# Tuning a minibinder against a MarR-family regulator

The target is a MarR-family DNA-binding transcriptional regulator from Chloroflexota, possibly just one domain of it. The binding site is almost entirely helical and mixes hydrophobic side chains with polar and charged ones.

Target sequence: MMTEQVSRSAQVTVIDQFVREIAWNGQKQAAHMLNDPDIDLTLPQMMTLSAIANCGTCRMSTLAGTTHQSAGTLTGIVDRLIEDGLVERTRNEGDRRVVEVMLTQDGQRRLSNALMACQEHTRGRLAHFNDDDLSMFTHLLQRYLYSIQNGNGNGTVTSDDLVQAVEA

Starting minibinder, 87 residues: SEELDQALFVLKVGMNQALLLFRLIKKEAEQDPTEETREKYEKIRKQAKELAPQLFAEAFEEARKAGDEDSIKMLESKEEKYFKELA

Predicted structure:
């Protein structure tokens, strides 16, 4: 611990600024990484493909609930993914009025490339962490993320959707 | 207990991400078997196998501390299914 304790109020102020800087710079770097020709996705597209991959063949209503997106926003994203050949529509065999979506083979490959790139990017950022620092960082990040997902208002994040899917 | 809830959250996040990527890469290798897809498959499978033991151990430890027998049974089932899928 520090030799001299900084007040809780002062620490919160600094942490708040760090969180905003991390979010801003992380978003910019993610957009750049996803622009790679082998990936070529926006962040909302990657999130939508991930949600489809987790459920296999999905109704649009299920997908909207899982991604916490409005139906209009989601329809626009899915239509573009279909136009790009990453998602396809199918008709439900039991009720042909029901339209479902699933990843194409190219959609699966693009999503896996994106997920692997995210992983490698994170590995590079953490390369200078020793094992003790990495363990401490993991623990503290988990506690903070848990607070966001179970706390105030604006805490909807991609990992909340992933957590819920594990229980299914 | 709050400690168990947090350990379960960490396990769920780690498992979901690992399984999502593993299943995608497995399908790719099955649909287009090349040296490249096979190498990618084995790399991701190894990563998924290495992730789980510590996370499950921590969740089991917290469940035992809490005396939560239902969570222990659930964790035993989840652990068995997880490693069976990666086999």
């Amino acid at each position: 611990m520090m030799t001299e304790q900084v007040s809780r109020s002062a620490q919160v102020t600094v942490i708040d600024q760090f969180v905003r800087e991390i979010a801003w710079n992380g978003q910019k770097q993610a957009a750049h990484m996803l622009n790679d020709p082998d990936i070529d996705l926006t962040l909302p597209q990657m999130m939508t493909l991930s949600a489809i991959a987790n459920c296999g063949t999905c109704r649009m209503s299920t997908l909207a609930g899982t991604t916490h997106q409005s139906a209009g926003t989601l329809t626009g994203i899915v239509d573009r993914l279909i136009e790009d050949g990453l998602v396809e529509r199918t008709r439900n065999e039991g009720d042909r009025r029901v339209v479902e979506v699933m990843l194409t083979q190219d959609g699966q490959r693009r999503l896996s490339n994106a997920l692997m790139a995210c992983q490698e990017h994170t590995r590079g950022r953490l390369a200078h962490f020793n094992d003790d620092d990495l363990s401490m960082f993991t623990h503290l990040l988990q506690r903070y993320l848990y607070s966001i997902q179970n706390g105030n208002g604006n805490g909807t994040v991609t990992s909340d959707d992933l957590v819920q899917a594990v229980e299914a | 207990s709050e400690e168990l809830d947090q350990a379960l959250f960490v396990l769920k996040v780690g498992m979901n991400q690992a399984l999502l990527l593993f299943r995608l890469i497995k399908k790719e290798a099955e649909q287009d078997p090349t040296e490249e897809t096979r190498e990618k498959y084995e790399k991701i499978r190894k990563q998924a196998k290495e992730l789980a033991p510590q996370l499950f151990a921590e969740a089991f430890e917290e469940a035992r501390k809490a005396g939560d027998e239902d969570s222990i049974k659930m964790l035993e089932s989840k652990e068995e299914k997880y490693f069976k899928e990666l086999a």

The binder's first helix makes most of the contacts, meeting target A53, the Q105–M116 and Q142–Q149 stretches, and V166. All structures and outcomes here are computed, with no assay behind them. Substitutions are always in the binder, and each mutant is made from and compared with the baseline, the best design so far.

## 1. N16D/I44V

N16D/I44V is predicted to be neutral. In helix 1, N16 rests against target V166, and in helix 2, I44 meets target M116. Neither replacement holds a contact, but binder M74 and K78 now reach target E167, which may offset the loss. The baseline stays.

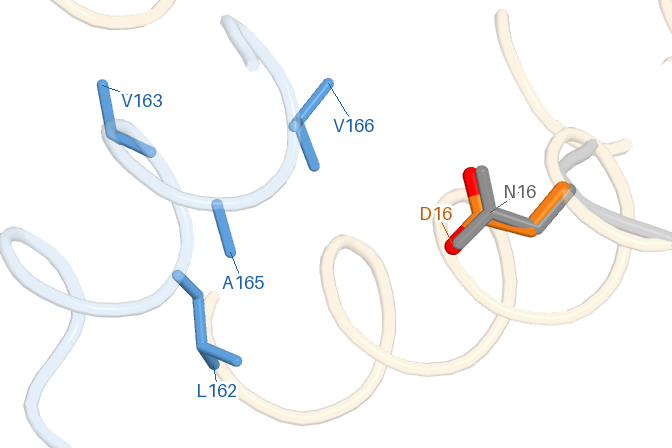
N16D near target L162, V163 and V166, with the old side chain in gray, the new one in orange and target residues in blue. The close-ups each come from a single predicted structure, whose polar contacts are dashed; some don't hold up in repeat predictions, and the text doesn't count them.

## 2. L24E/E28R

With L24E/E28R, predicted affinity falls, and the complex cannot be modelled reliably. L24 normally lies against target Q108 and L111, while E28 touches target R109 and hydrogen-bonds to S112. One substitution puts a charge into a nonpolar contact and the other puts arginine beside arginine, so either could be responsible.

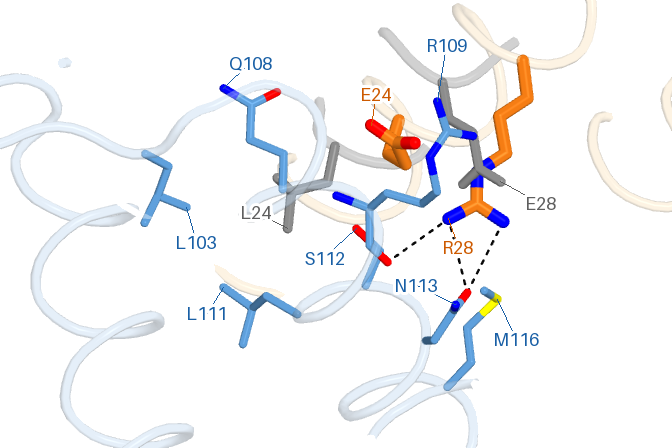
L24E/E28R with target Q108, R109, L111 and S112.

## 3. F9I/L21H

F9I/L21H is a far poorer predicted binder, with no dependable binding geometry. F9 spreads its ring across target Q142, L145, Y146 and Q149, and L21 covers target S112, L115 and M116. Isoleucine lacks that flat surface and histidine is more polar than leucine, so both patches may suffer.

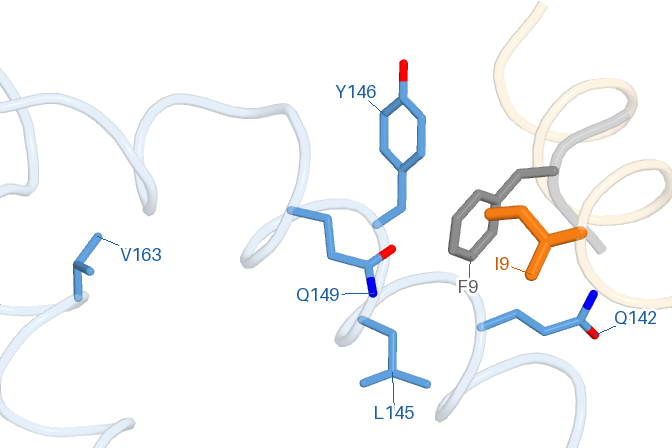
F9I with target Q142, L145, Y146 and Q149.

## 4. K12R/D32G

K12R/D32G leaves predicted affinity about level and is not kept. K12 lies against target V166, whereas arginine only grazes target Q149, V157 and L162. Glycine in the loop gives up D32's faint contact with target Q105. Neither original contact looks essential.

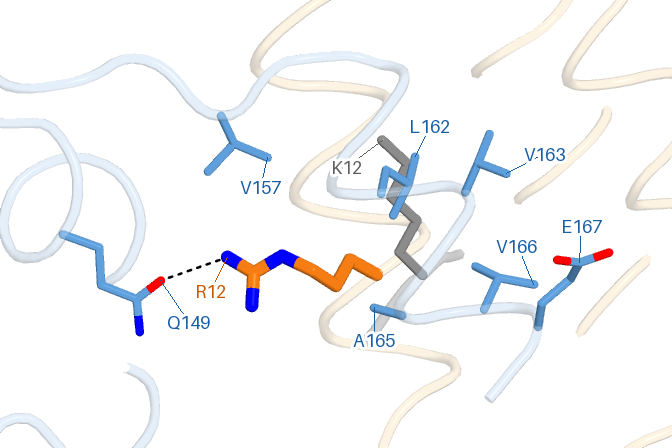
K12R among target Q149, V157, L162 and V166.

## 5. I25V/E58Q

I25V/E58Q is predicted to be beneficial and becomes the baseline. The shorter valine draws back from target S112, and binder K40 gains a hydrogen bond to that serine, perhaps because it has more room. Position 58, in helix 2, has no lasting target contact before or after, but it loses a negative charge. The gain belongs to the pair.

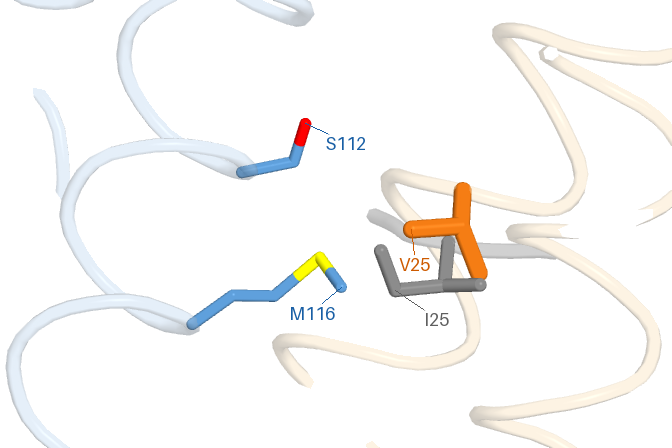
I25V beside target S112 and M116.

## 6. L21F

L21F is predicted to be neutral, so leucine stays. Phenylalanine keeps target L115 and M116 but loses S112, and neighboring binder L20 comes off L115. The patch seems to accept a larger hydrophobic group without rewarding it.

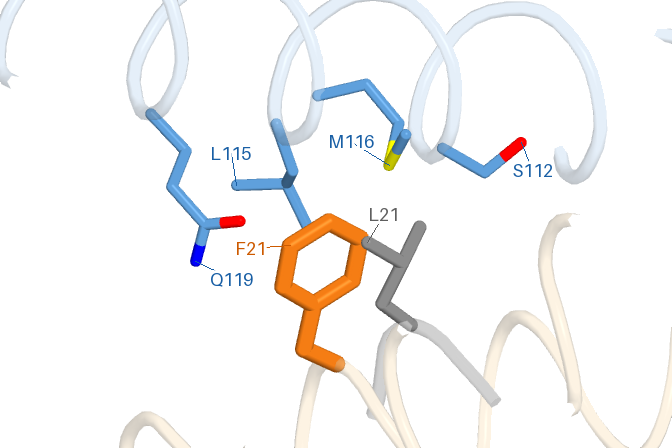
L21F against target S112, L115 and M116.

## 7. Q17W/L21N

Q17W/L21N is expected to be a much weaker binder, and its placement becomes uncertain. Q17, in helix 1, has no persistent target contact to lose, though a bulky tryptophan could crowd its neighbors. Asparagine at 21 would offer a polar amide to the greasy target L115 and M116. That fits mutant 3, but neither mutant isolates position 21.

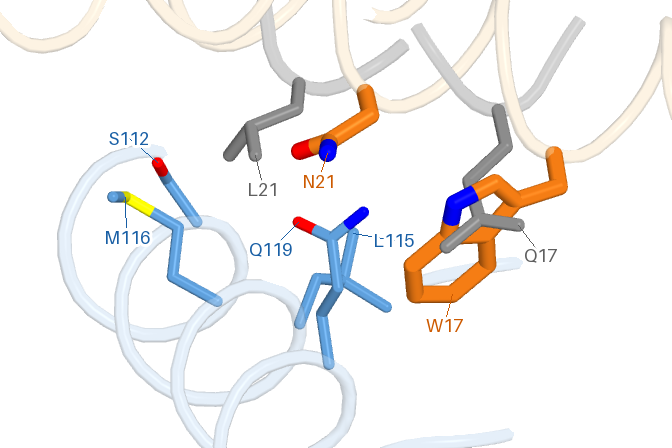
Q17W/L21N near target S112, L115, M116 and Q119.

## 8. L24K

Predicted affinity falls sharply with L24K, and no trustworthy complex emerges. In this baseline, L24 nestles among target Q108, L111 and S112. Lysine would replace a compact, branched hydrocarbon with a charged chain that is costly to shield from water. As a lone substitution, it shows that position 24 matters in its own right.

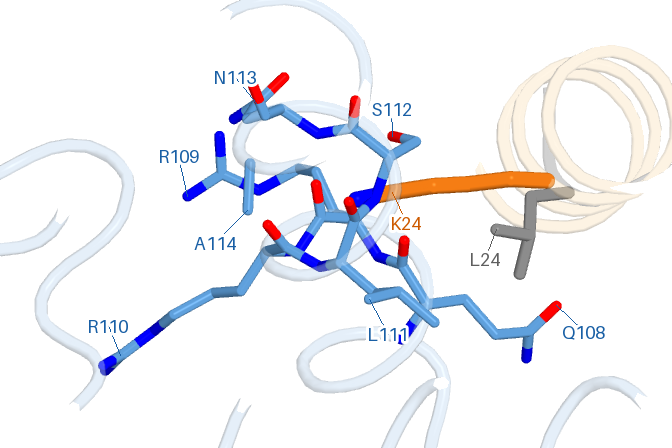
L24K laid onto the earlier design's pose, near target Q108, L111 and S112.

## 9. L24Q/Q47Y

L24Q/Q47Y is predicted to be strongly deleterious, again without a reliable pose. Q47, in helix 2, only brushes target Q119 and R123, and tyrosine's effect there cannot be separated out. Glutamine at 24 is uncharged, yet this mutant suffers too, suggesting that the spot beside target L111 needs hydrophobic surface.

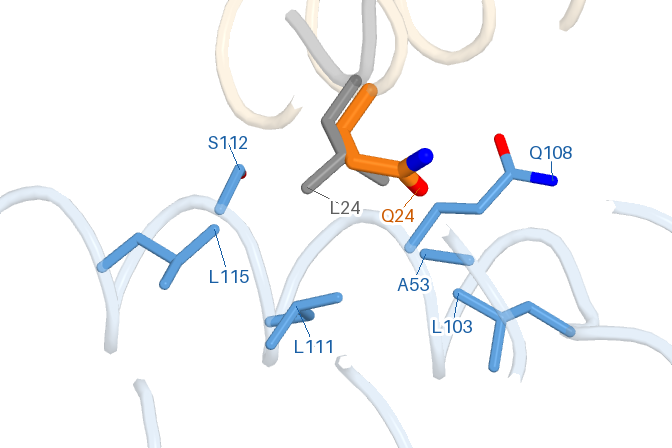
L24Q with target Q108, L111, S112 and L115.

## 10. M74A

M74A is a better predicted binder and is carried forward. M74, in helix 3, has no consistent target contact, and alanine just skims target V163. Removing a long, flexible side chain may let this end of the target settle against the binder, but the contacts alone don't explain the gain.

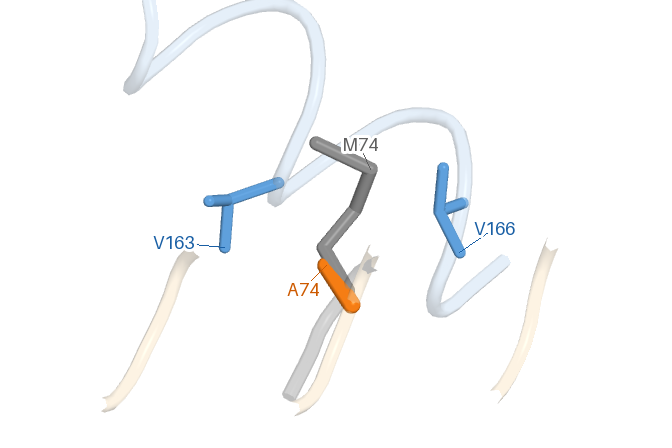
M74A near target V163 and V166, with the old binder laid onto the new pose.

## 11. F9Y/L21F

For F9Y/L21F, predicted affinity falls. Tyrosine keeps target L145, Y146 and Q149 and adds L162, while F21 trades target S112 for Q119. Binder Q31 gains a hydrogen bond to target Q108 and binder K43 reaches M116, but binder L20 again loses L115. Since L21F alone is neutral on an earlier baseline, the added hydroxyl or the combination may be the cost.

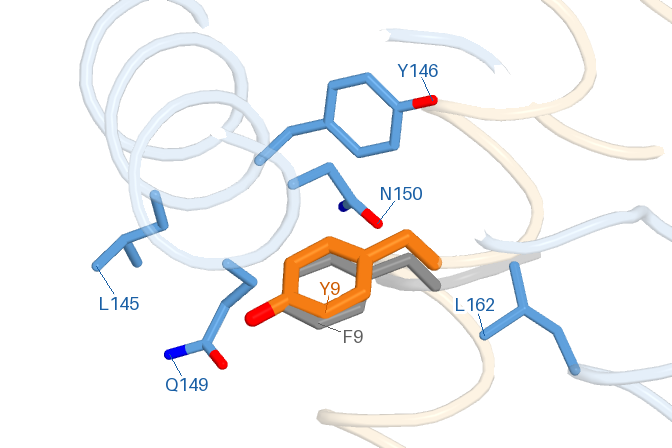
F9Y with target L145, Y146, Q149 and L162.

## 12. E2R

E2R is predicted to be neutral and is dropped. E2, at the start of helix 1, only grazes target Y146, and arginine makes no lasting contact. Charge probably matters little at such a peripheral position.

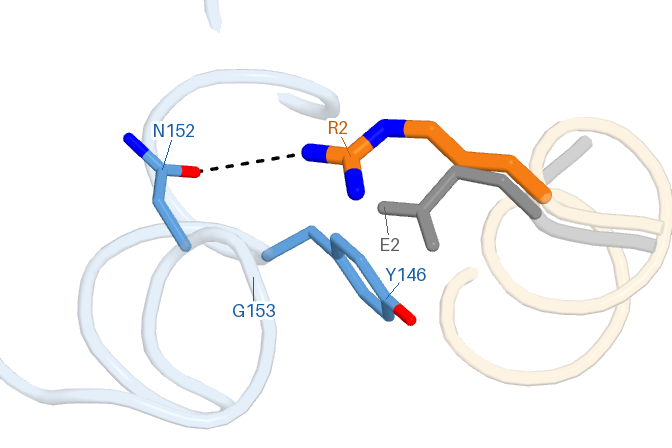
E2R near target Y146, N152 and G153.

## 13. Q6E/V10A

Q6E/V10A is expected to be a stronger binder, making it the new baseline. Q6 already lies against target R143 and Y146. The similarly shaped glutamate keeps Y146 and forms a salt bridge with R143. Alanine at 10 still touches target Q142, and its smaller size may make way for the new hydrogen bond from binder Q58 to Q142. Both are plausible contributors, and neither is tested alone.

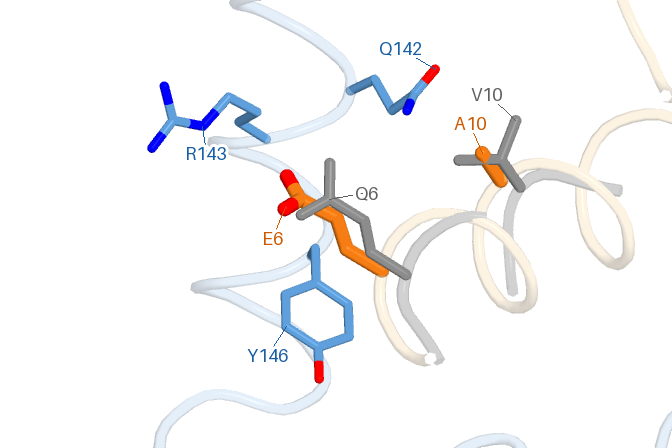
Q6E/V10A with target Q142, R143 and Y146.

## 14. N16Q/D32E

Predicted affinity holds steady with N16Q/D32E, so the baseline stands. Neither original residue has a stable target contact by now. Each replacement is one carbon longer, letting Q16 brush target N54 and E32 form a salt bridge with target R109. An exposed ion pair from a loop may gain little over its interactions with water.

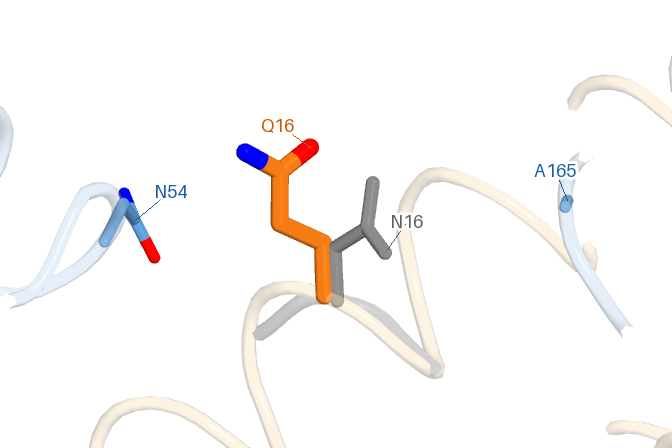
N16Q near target N54 and A165.

## 15. F9Y/L21F

On the updated baseline, F9Y/L21F is again predicted to be deleterious. Y9 keeps the contacts of F9 and now hydrogen-bonds to target Q149. As before, F21 swaps target S112 for Q119, binder K43 reaches M116, and binder L20 loses L115. The extra hydrogen bond does not rescue the pair.

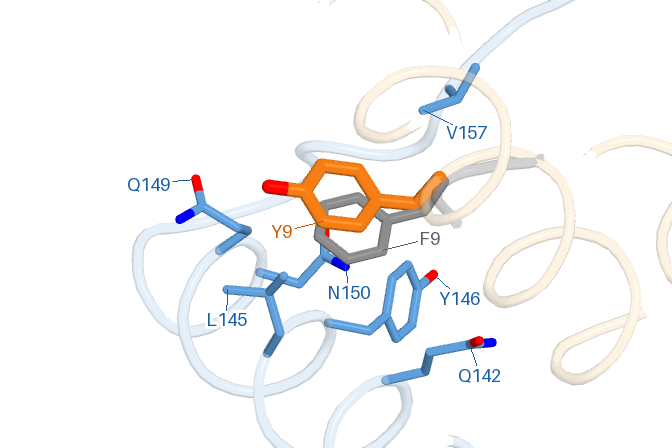
F9Y with target L145, Y146 and Q149.

## 16. L11R

L11R is a much poorer predicted binder, with no well-defined complex. L11, in helix 1, makes no persistent target contact, so lost contacts cannot explain this. The leucine may support the binder's own fold, or a long, charged arginine may intrude on the interface.

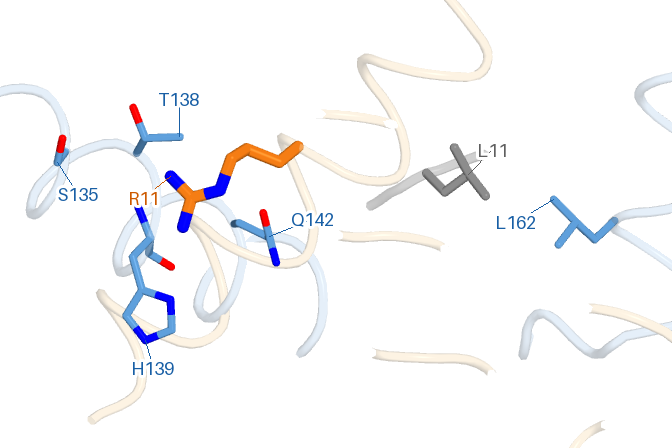
L11R laid onto the earlier design's pose, near target T138, H139 and Q142.

## 17. L21F/Q31R

L21F/Q31R is expected to be a weaker binder. R31 exchanges glutamine's contact with target Q105 for a hydrogen bond to Q108, and binder K43 pairs with target E120. However, F21 and binder L24 both lose target S112, and binder L20 loses L115. The new polar links seem not to repay the looser packing, though neither substitution can be singled out.

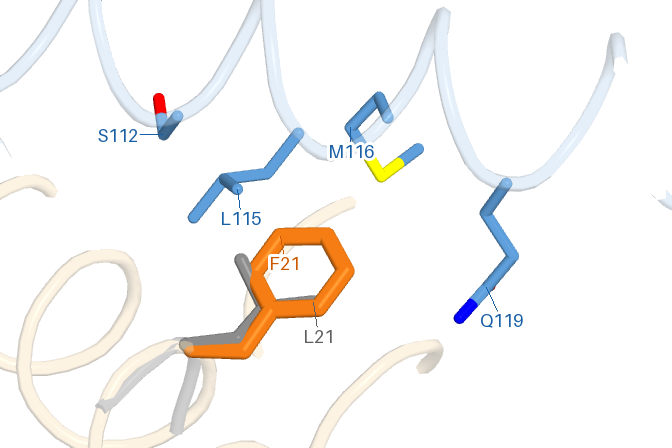
L21F with target S112, L115, M116 and Q119.

## 18. K78D

K78D is predicted to be neutral and is not adopted. K78, in helix 3, lies against target V163 and V166 and hydrogen-bonds to the V163 backbone. The short aspartate loses all of this, so these contacts appear dispensable.

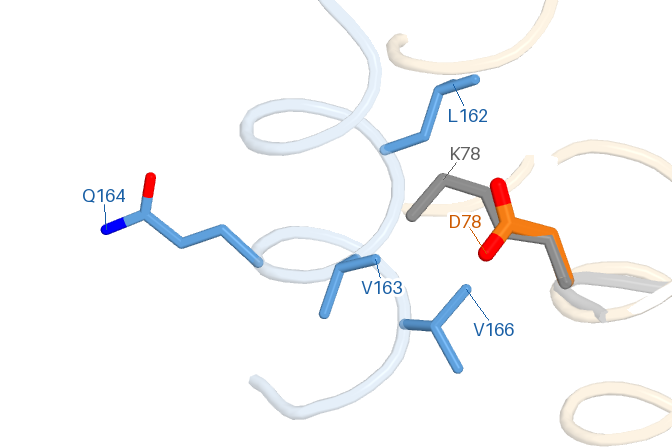
K78D near target V163 and V166.

## The final design

The best design is mutant 13, which carries Q6E/V10A/I25V/E58Q/M74A. It is a far better predicted binder than the start, with a confidently modelled interface.

Final sequence: SEELDEALFALKVGMNQALLLFRLVKKEAEQDPTEETREKYEKIRKQAKELAPQLFAQAFEEARKAGDEDSIKALESKEEKYFKELA

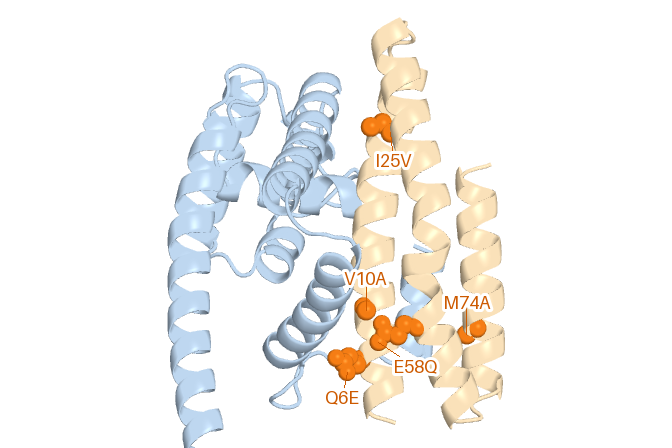
The final complex, with the target in pale blue, the binder in pale orange and side chains that differ from the start as orange spheres.

## What this target wants

The predictions favor a binder whose first helix covers two patches with hydrophobic side chains. On one, binder L20, L21 and L24 meet target A53, L111, L115 and M116. On the other, binder F9 lies across target L145, Y146 and Q149. Leucine is the favored choice at 21 and 24, and phenylalanine at 9.

Around these, the predictions favor well-matched polar partners: binder E6 with target R143, Q58 with Q142, and E28 and K40 with S112. Smaller side chains at binder positions 10, 25 and 74 all accompany predicted gains, although only M74A is isolated. Binder positions 2, 12, 16, 32 and 78 tolerate the substitutions tried.

The things to avoid are charged or polar residues at binder position 24, probably also at 21, and arginine in place of L11. Phenylalanine at 21 brings no predicted benefit alone and does worse in both combinations tried. Extra hydrogen bonds and salt bridges do not reliably raise predicted affinity, so preserve the hydrophobic packing first.